# Side-chain chemistry of a minibinder against a leucine-rich repeat protein

The site on this leucine-rich repeat protein from Planctomycetia posed a mixed chemical problem. Its strands and loops presented aromatic rings among histidines, acids and bases, so a binder had to cover greasy surface while satisfying nearby polar groups.

Target sequence: MSIELKESGFYEWHDNWEKVPAVGVESQRVDECLAHYHRHGFRGLFGHPSFGFTQDNLDFLAHATNARWLWFWDISLRNADPIYELTGLEYLGIHPKRPGIDFSRFKILSTVINHWIKADRGISASTITEYHLWHYKPTSKSFAGLEIPAGVERLELYWANPMTLAGLPVMTKLKVLQIHRCRNLQDLSELPRIAPNLKKLLTTTSSKIDATEGVLNHPKLKEALIDGKCVVGSGG

The starting design was a 76-residue minibinder with two helices.

Starting sequence: NSWLKIWIKILNEIEKELDKAFEKLEKEYDANKNDEDVNRAYSLFELAFFMFNQLRSEVLDELLELLDDDDDDDDE

Folding the sequences together gives this model.
């Protein structure tokens, strides 16, 4: 189990993806949560309404500027500016609602889990290497104009509405692409152009995908699992 | 490789059952956007789906790494 209510009376998350132990922030007792955070040497903080996080701000981060790992889910923030004071931030997940963030202001932020927000900026110039993007649903139904971190090594798309990969930039460092619940996506023919060094492709619940051209002609792709079917096994 | 195919099949069957449940919640959400309980249920299921996908990714990465080790011959 990932998030546990400990005997201490605090929610803790030790086995998260980065293995950065994290304390749950409870809006009715923020100061106690922060005291626990500091006393036990945590470097992560998380929040969710199910665990008592019900506020619209992250002002408490002024008292946890050493945080390396932030995950806040099912929240709506009026202000997230305190995150910019976290010079050691490596992981950021804020979902689904917040003001736009300038991702170029972070020095070592490597992993971002984001609900797509048009006001976000600085993503292409950021340090992000692992990008999880949720609900990219522009009216154009196109990836044209979407910022992607220049150094992205792992890209995960969830509920994106485009029908093709056209418009995505060339991602020379991309090794892993995952596509989940992208029900309109049909055509992967752009894959060799946008991800020439791709090694792993996984898709789920994206039943319209025809991977034939983009996958079979790919020069480096070793594994492709398309809605439960192995399409490319050249690497194995 | 038969073990990899078995694990892929098991994970796909779990995904199909989650998809059925989530599709039902999506319909309720679309029909009842102002209902607080429906919105809450949808958000909780979205969280569960996220956690399942992360677990699936970790399991699949481990299994595929075993396959890559057999096939890795100095490629960079």
């Amino acid at each position: 189990m990932s998030i546990e209510l400990k005997e201490s009376g605090f929610y803790e998350w030790h086995d998260n993806w980065e293995k950065v132990p994290a304390v749950g922030v409870e809006s009715q007792r923020v100061d106690e949560c922060l005291a626990h955070y500091h006393r036990h040497g945590f470097r992560g903080l998380f929040g969710h309404p199910s665990f008592g996080f019900t506020q619209d701000n992250l002002d408490f981060l002024a008292h946890a500027t050493n945080a390396r790992w932030l995950w806040f889910w099912d929240i709506s923030l009026r202000n997230a500016d305190p995150i910019y004071e976290l010079t050691g931030l490596e992981y950021l997940g804020i979902h689904p609602k917040r003001p736009g963030i300038d991702f170029s202001r972070f020095k070592i932020l490597s992993t971002v889990i984001n609900h797509w927000i048009k006001a976000d900026r600085g993503i292409s110039a950021s340090t992000i290497t692992e990008y999880h993007l949720w609900h990219y649903k522009p009216t154009s139904k196109s990836f044209a104009g979407l910022e992607i971190p220049a150094g992205v090594e792992r890209l995960e798309l969830y509920w994106a509405n485009p029908m093709t990969l056209a418009g995505l930039p060339v991602m020379t460092k991309l090794k892993v692409l995952q596509i989940h619940r992208c029900r309109n996506l049909q055509d992967l023919s752009e894959l060799p152009r946008i991800a020439p060094n791709l090694k792993k492709l996984l898709t789920t619940t994206s039943s319209k995908i025809d991977a034939t051209e983009g996958v079979l002609n790919h020069p480096k792709l070793k594994e492709a699992l398309i809605d439960g079917k192995c399409v490319v096994g050249s690497g194995g | 490789n038969s073990w990899l195919k078995i694990w892929i099949k098991i994970l796909n069957e779990i995904e199909k059952e989650l998809d059925k449940a989530f599709e039902k919640l999506e319909k309720e959400y679309d029909a009842n956007k102002n209902d607080e309980d429906v919105n809450r249920a949808y958000s909780l299921f979205e969280l569960a789906f996220f956690m399942f996908n992360q677990l699936r990714s970790e399991v699949l990465d481990e299994l595929l790494e075993l396959l890559d080790d057999d096939d890795d011959d100095d490629d960079e």

Structures were computed, and every judgment of binding was drawn from them without measurement. All mutations were in the binder, and each variant was built on and compared with the reference, the best design up to that point.

## Polar contacts across both helices

Arg40Ser ranked about level with the starting design. The helix 2 arginine had hydrogen-bonded to target Ser50, whereas serine only grazed target Asp74. That bond appeared dispensable, perhaps offset by a new one between binder Glu46 and target His95.

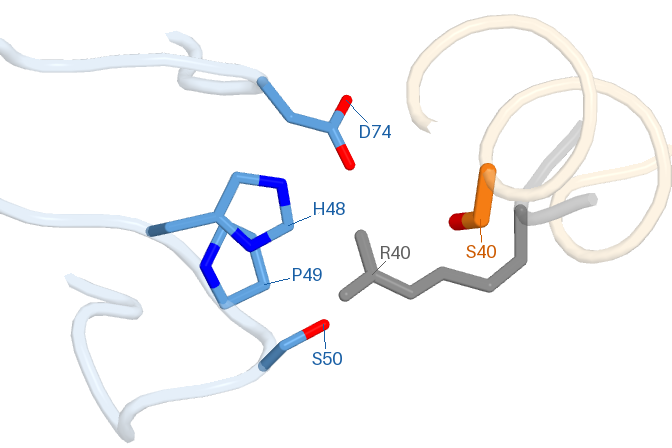
Arg40Ser near target Ser50 and Asp74, with old side chains gray, new ones orange and target residues blue. Each close-up shows one of several predicted models, with close polar atoms joined by dashes; the text counts only contacts that most of the models share.

Glu15Arg ranked lower. The helix 1 glutamate had hydrogen-bonded to target Thr205, and the variant could not be placed reliably. A long, positive side chain may have suited neither that bond nor the nearby target Arg181.

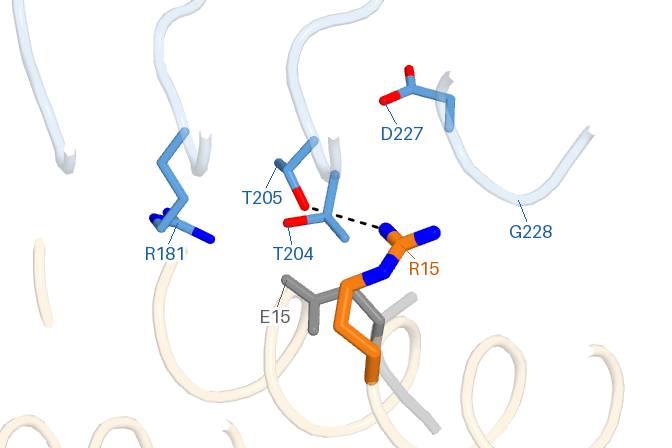
Glu15Arg near target Arg181, Thr204 and Thr205.

Arg40Tyr/Asn53Met/Glu58Trp was expected to reduce affinity. The original helix 2 residues had met target Ser50, Tyr158 and, marginally, Trp17, respectively. With the variant's binding mode uncertain, none of the more hydrophobic replacements could be singled out.

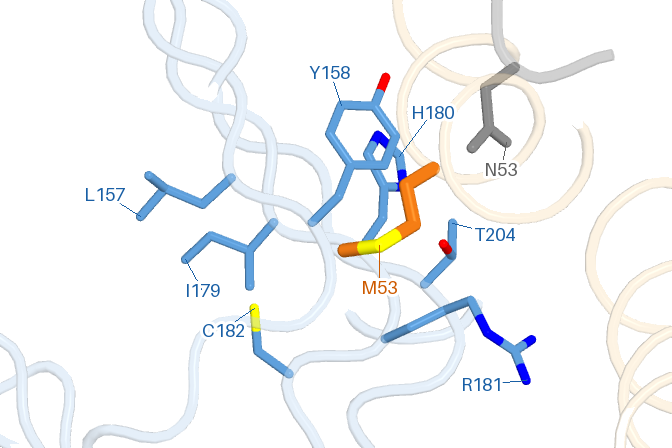
Asn53Met near target Tyr158 and His180, with the variant laid onto the earlier design's pose.

Asn12Gln/Glu15Lys ranked far lower. Binder Asn12 had hydrogen-bonded to the backbone of target Gly228, and Glu15 to target Thr205. No dependable complex emerged. The result again argued against a cation at position 15, although the longer amide at 12 may have contributed.

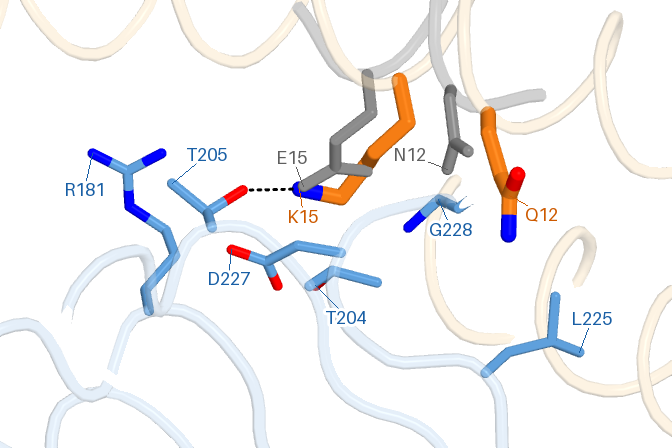
Asn12Gln/Glu15Lys near target Thr205 and Gly228.

## Helix 1 and the central polar network

Leu11Phe was expected to enhance affinity greatly and became the reference. Neither side chain touched the target consistently, so direct contacts did not explain the gain. Elsewhere, binder Leu4 reached target Gly235, Met51 reached target Trp17, and Asn53 gained a hydrogen bond to target Gln178, while binder Leu60 left target Leu202. The ring may have changed how the helices sat together.

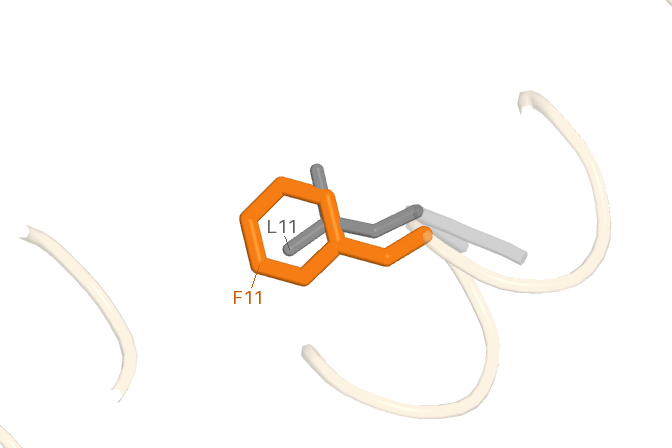
Leu11Phe, with no target residue close enough to be drawn.

Phe22Trp/Asp61Gln ranked far below this new reference. Tryptophan lay against target Trp159 and Arg181 as phenylalanine had, but neutral Gln61 merely touched target Lys200, where aspartate had formed a salt bridge. Binder Leu4, Ile8 and Asn12 also lost contacts. Either the missing charge or a shift caused by the larger ring could have been responsible.

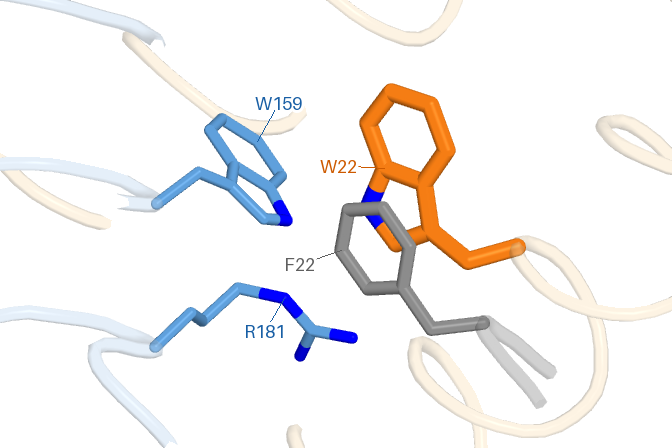
Phe22Trp beside target Trp159 and Arg181.

With Gln54His, affinity was expected to fall. Histidine stayed against target Trp17 but lost the glutamine's hydrogen bonds to target Glu156 and Tyr158. A flexible amide probably reached these partners more readily than a rigid ring.

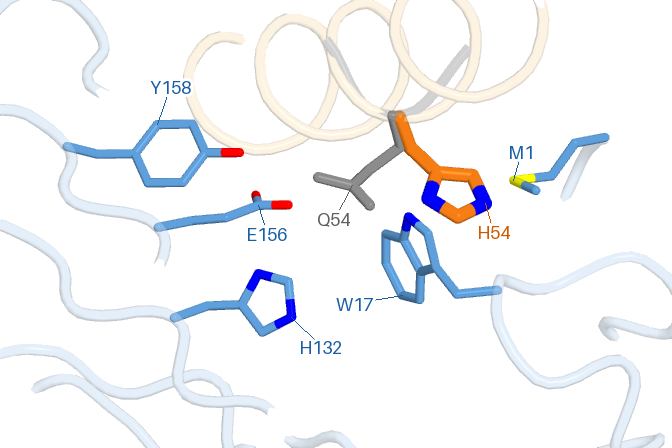
Gln54His among target Trp17, Glu156 and Tyr158.

Asn12Ser/Ser57Phe ranked much lower. The mutations replaced the binder's hydrogen-bond partners for target Gly228 and Gln178, and the resulting placement was unreliable. Phenylalanine may have crowded a polar spot that fitted serine, though its effect was not isolated.

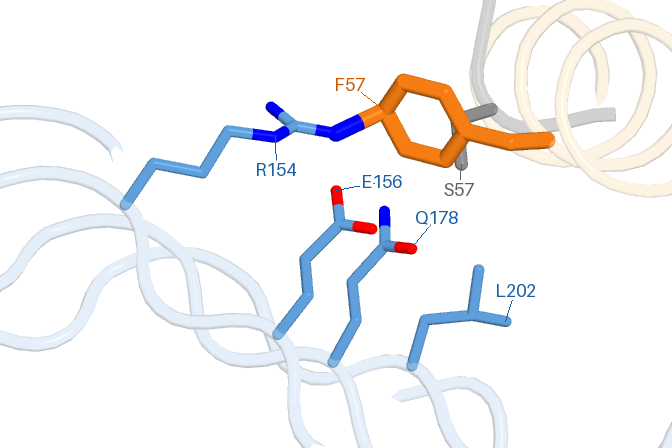
Ser57Phe near target Arg154, Glu156 and Gln178.

A large reduction in affinity was predicted for Asn53Thr/Asp61Gln. Binder Asn53 had hydrogen-bonded to target Tyr158, Gln178 and His180, and Asp61 had paired with target Lys200. The variant had no trustworthy binding geometry, but short, branched threonine was unlikely to reproduce that network, and glutamine lacked the charge.

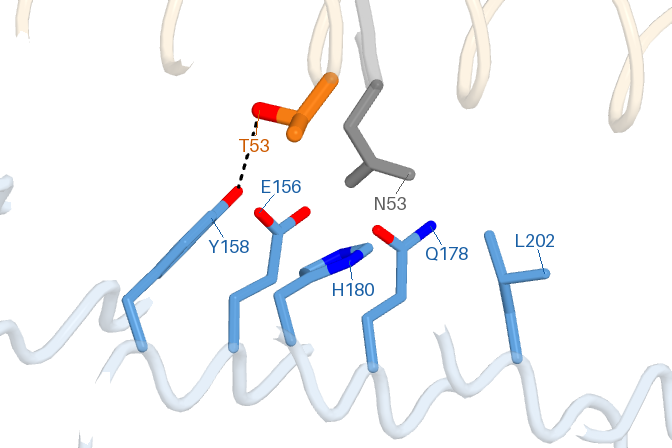
Asn53Thr near target Tyr158, Gln178 and His180.

## The arginine patch and the aromatic face

Asp19Ser/Glu26Tyr/Arg56Phe ranked far lower. The helix 1 acids had formed salt bridges with target Arg181 and Arg183, respectively, while binder Arg56 had rested on target Thr204. Lost charge pairing was a plausible cause, although the complex was too uncertain to confirm it.

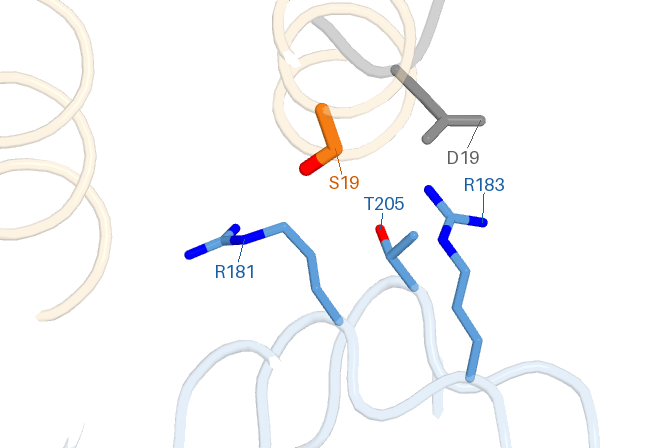
Asp19Ser near target Arg181, Arg183 and Thr205.

Gln54Arg/Arg56Tyr also ranked below the reference. Tyrosine preserved the contact with target Thr204. Arg54 stayed beside target Trp17 and formed a salt bridge with target Glu18, but gave up the hydrogen bonds to target Glu156 and Tyr158. As with histidine, their loss may have been costly, and some helix 1 contacts disappeared too.

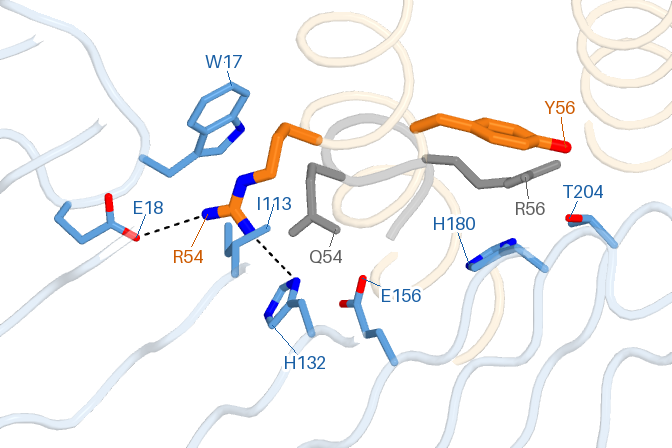
Gln54Arg/Arg56Tyr near target Trp17, Glu18, Glu156 and Thr204.

Phe50Tyr/Asn53Gln ranked higher and was carried forward. Tyrosine retained the phenylalanine's contacts with target Trp17, Ile113, His132, Trp134 and Tyr158, and added a hydrogen bond to His132. Gln53 kept the bond to target His180 and lay against Tyr158, but no longer bonded to Tyr158 or Gln178. Binder Glu23 also gained a salt bridge with target Arg183. A hydroxyl plausibly suited this partly polar pocket, but neither mutation was tested alone.

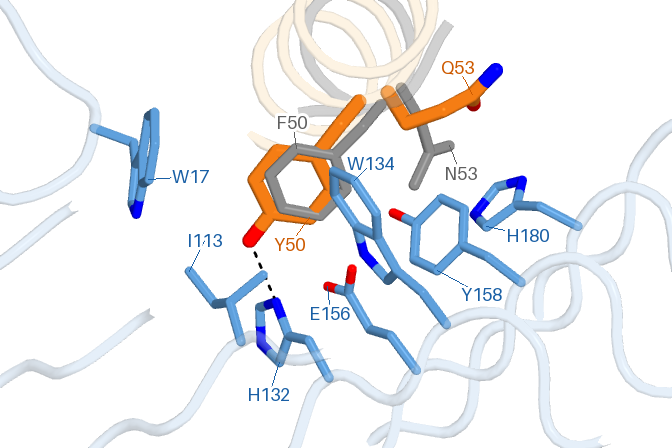
Phe50Tyr/Asn53Gln among target His132, Trp134, Tyr158 and His180.

## The flanks of the interface

Glu15Asn/Ser43Ile/Arg56His was expected to enhance affinity and took over as the reference. Asn15 maintained the hydrogen bond to target Thr205 without a charge. Ser43 had hydrogen-bonded to target His48 and, through a backbone bond, to Trp73, whereas isoleucine nestled against target Asp74 and Pro96. His56 settled on target Leu202, which arginine had only brushed. Elsewhere, binder Phe11 reached target Thr204, Arg40 paired with target Asp74, and Asn12 lost its bond to target Gly228. Closer nonpolar contact may have helped, but the credit could not be divided.

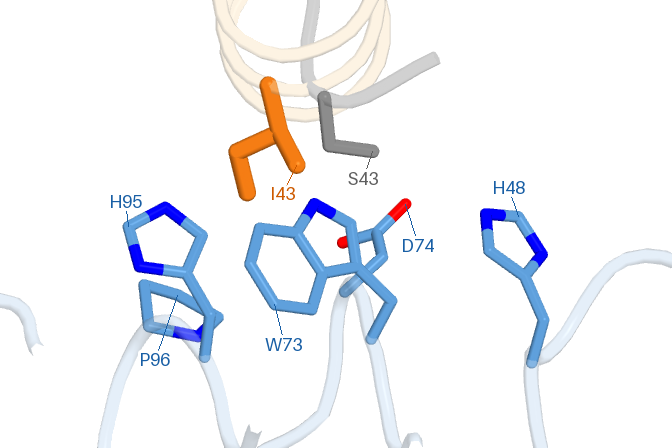
Ser43Ile near target Trp73, Asp74 and Pro96.

Glu23Thr/Leu44Asp left the ranking essentially unchanged. Threonine hydrogen-bonded to target Arg181 and Arg183, which glutamate had scarcely reached in this reference. Asp44 replaced a leucine that had no lasting contact and put a negative charge near target Asp74. The effects may have cancelled, or both may have been small.

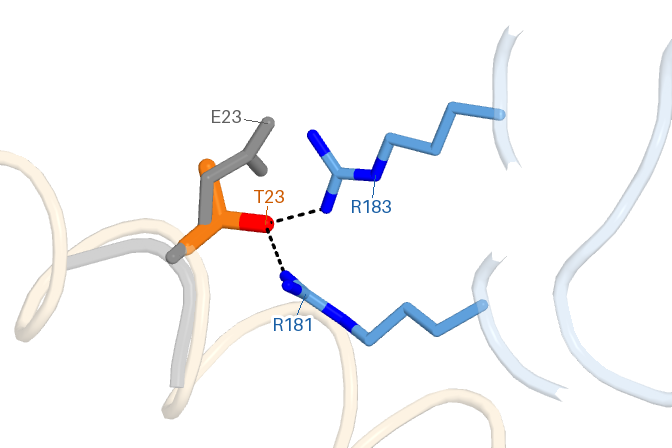
Glu23Thr beside target Arg181 and Arg183.

Leu60Tyr/Leu67Ile ranked about the same as the reference. Tyrosine kept the contact with target Leu225 and exchanged that with target Leu202 for a hydrogen bond to target Glu223, apparently an even trade. Either side chain at position 67 only skimmed target Ser234.

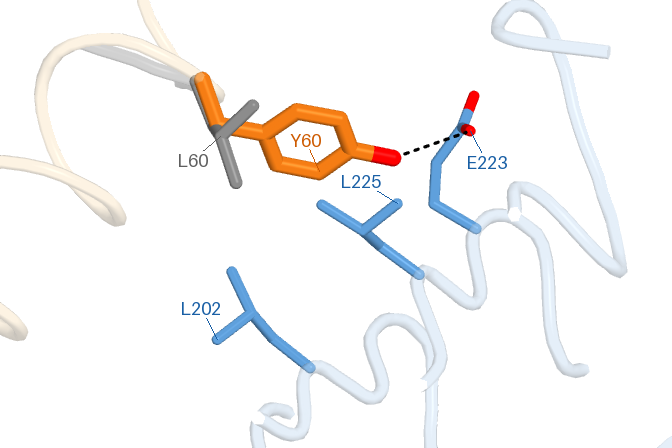
Leu60Tyr near target Leu202, Glu223 and Leu225.

Little change in affinity was expected from Leu64Asn. Both residues rested against target Glu223, suggesting that this outlying position did not require a hydrophobic side chain.

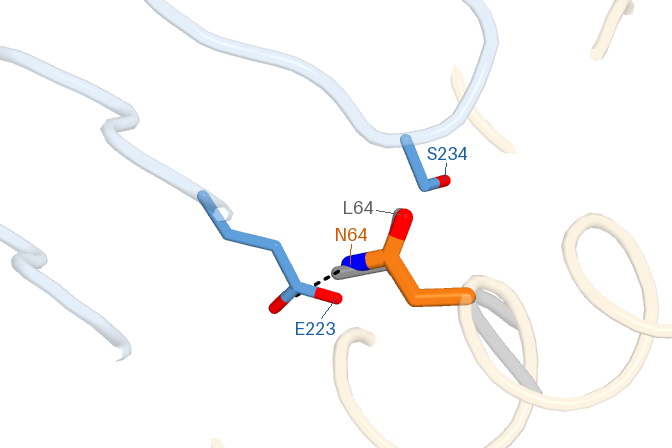
Leu64Asn near target Glu223 and Ser234.

Val38Ile/Arg40Ser/Asp74Glu ranked on a par with the reference. Binder positions 38 and 74 had no persistent target contact before or after. Arg40 had touched target Pro49 and formed a salt bridge with target Asp74, and serine offered Asp74 a hydrogen bond instead, which appeared sufficient.

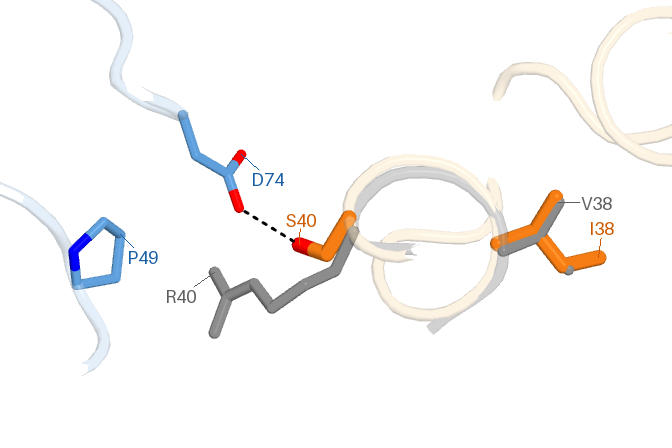
Val38Ile/Arg40Ser, with target Pro49 and Asp74.

## What the predictions favored at this site

The best design carried Leu11Phe/Glu15Asn/Ser43Ile/Phe50Tyr/Asn53Gln/Arg56His. It ranked far above the starting design, and its interface was predicted with confidence.

Final sequence: NSWLKIWIKIFNEINKELDKAFEKLEKEYDANKNDEDVNRAYILFELAFYMFQQLHSEVLDELLELLDDDDDDDDE

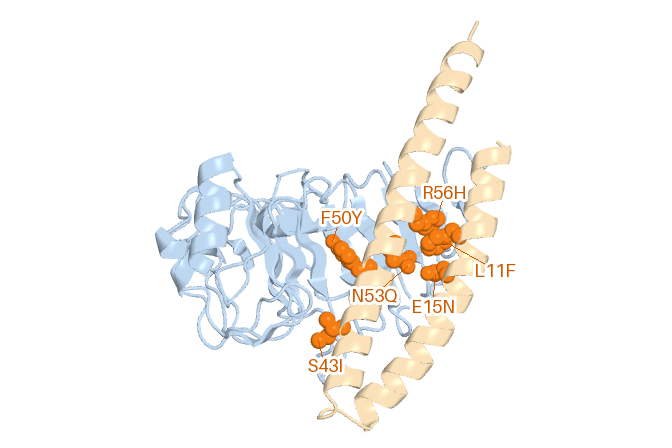
The final complex, with the target pale blue, the binder pale orange and side chains that differ from the start as orange spheres.

The predictions favored large nonpolar side chains over the target's aromatic face. Binder Phe22, Leu47, Phe49, Tyr50 and Met51 covered it, with Tyr50 also bonding to target His132. Phe11 was the only gain traced to a single mutation, although its mechanism remained unclear. Ile43 and His56 arrived together with Asn15 and fitted against target Pro96 and Leu202, respectively.

Polar positions appeared to need the right reach and charge. The favored binder had an amide at 53 for target His180, glutamine at 54 for target Glu156 and Tyr158, a small serine at 57 for target Gln178, and a neutral or acidic partner at 15 for target Thr205. Acids at 19 and 26 faced the target's Arg181/Arg183 patch, and one at 61 faced target Lys200.

The predictions argued most directly against a cation at binder position 15 and against replacing Gln54. Removing those acids, placing threonine or methionine at 53, or adding bulk at 57 was also disfavored, though only in combination with other mutations. Binder positions 23, 38, 40, 44, 60, 64, 67 and 74 accepted some substitutions with little predicted effect.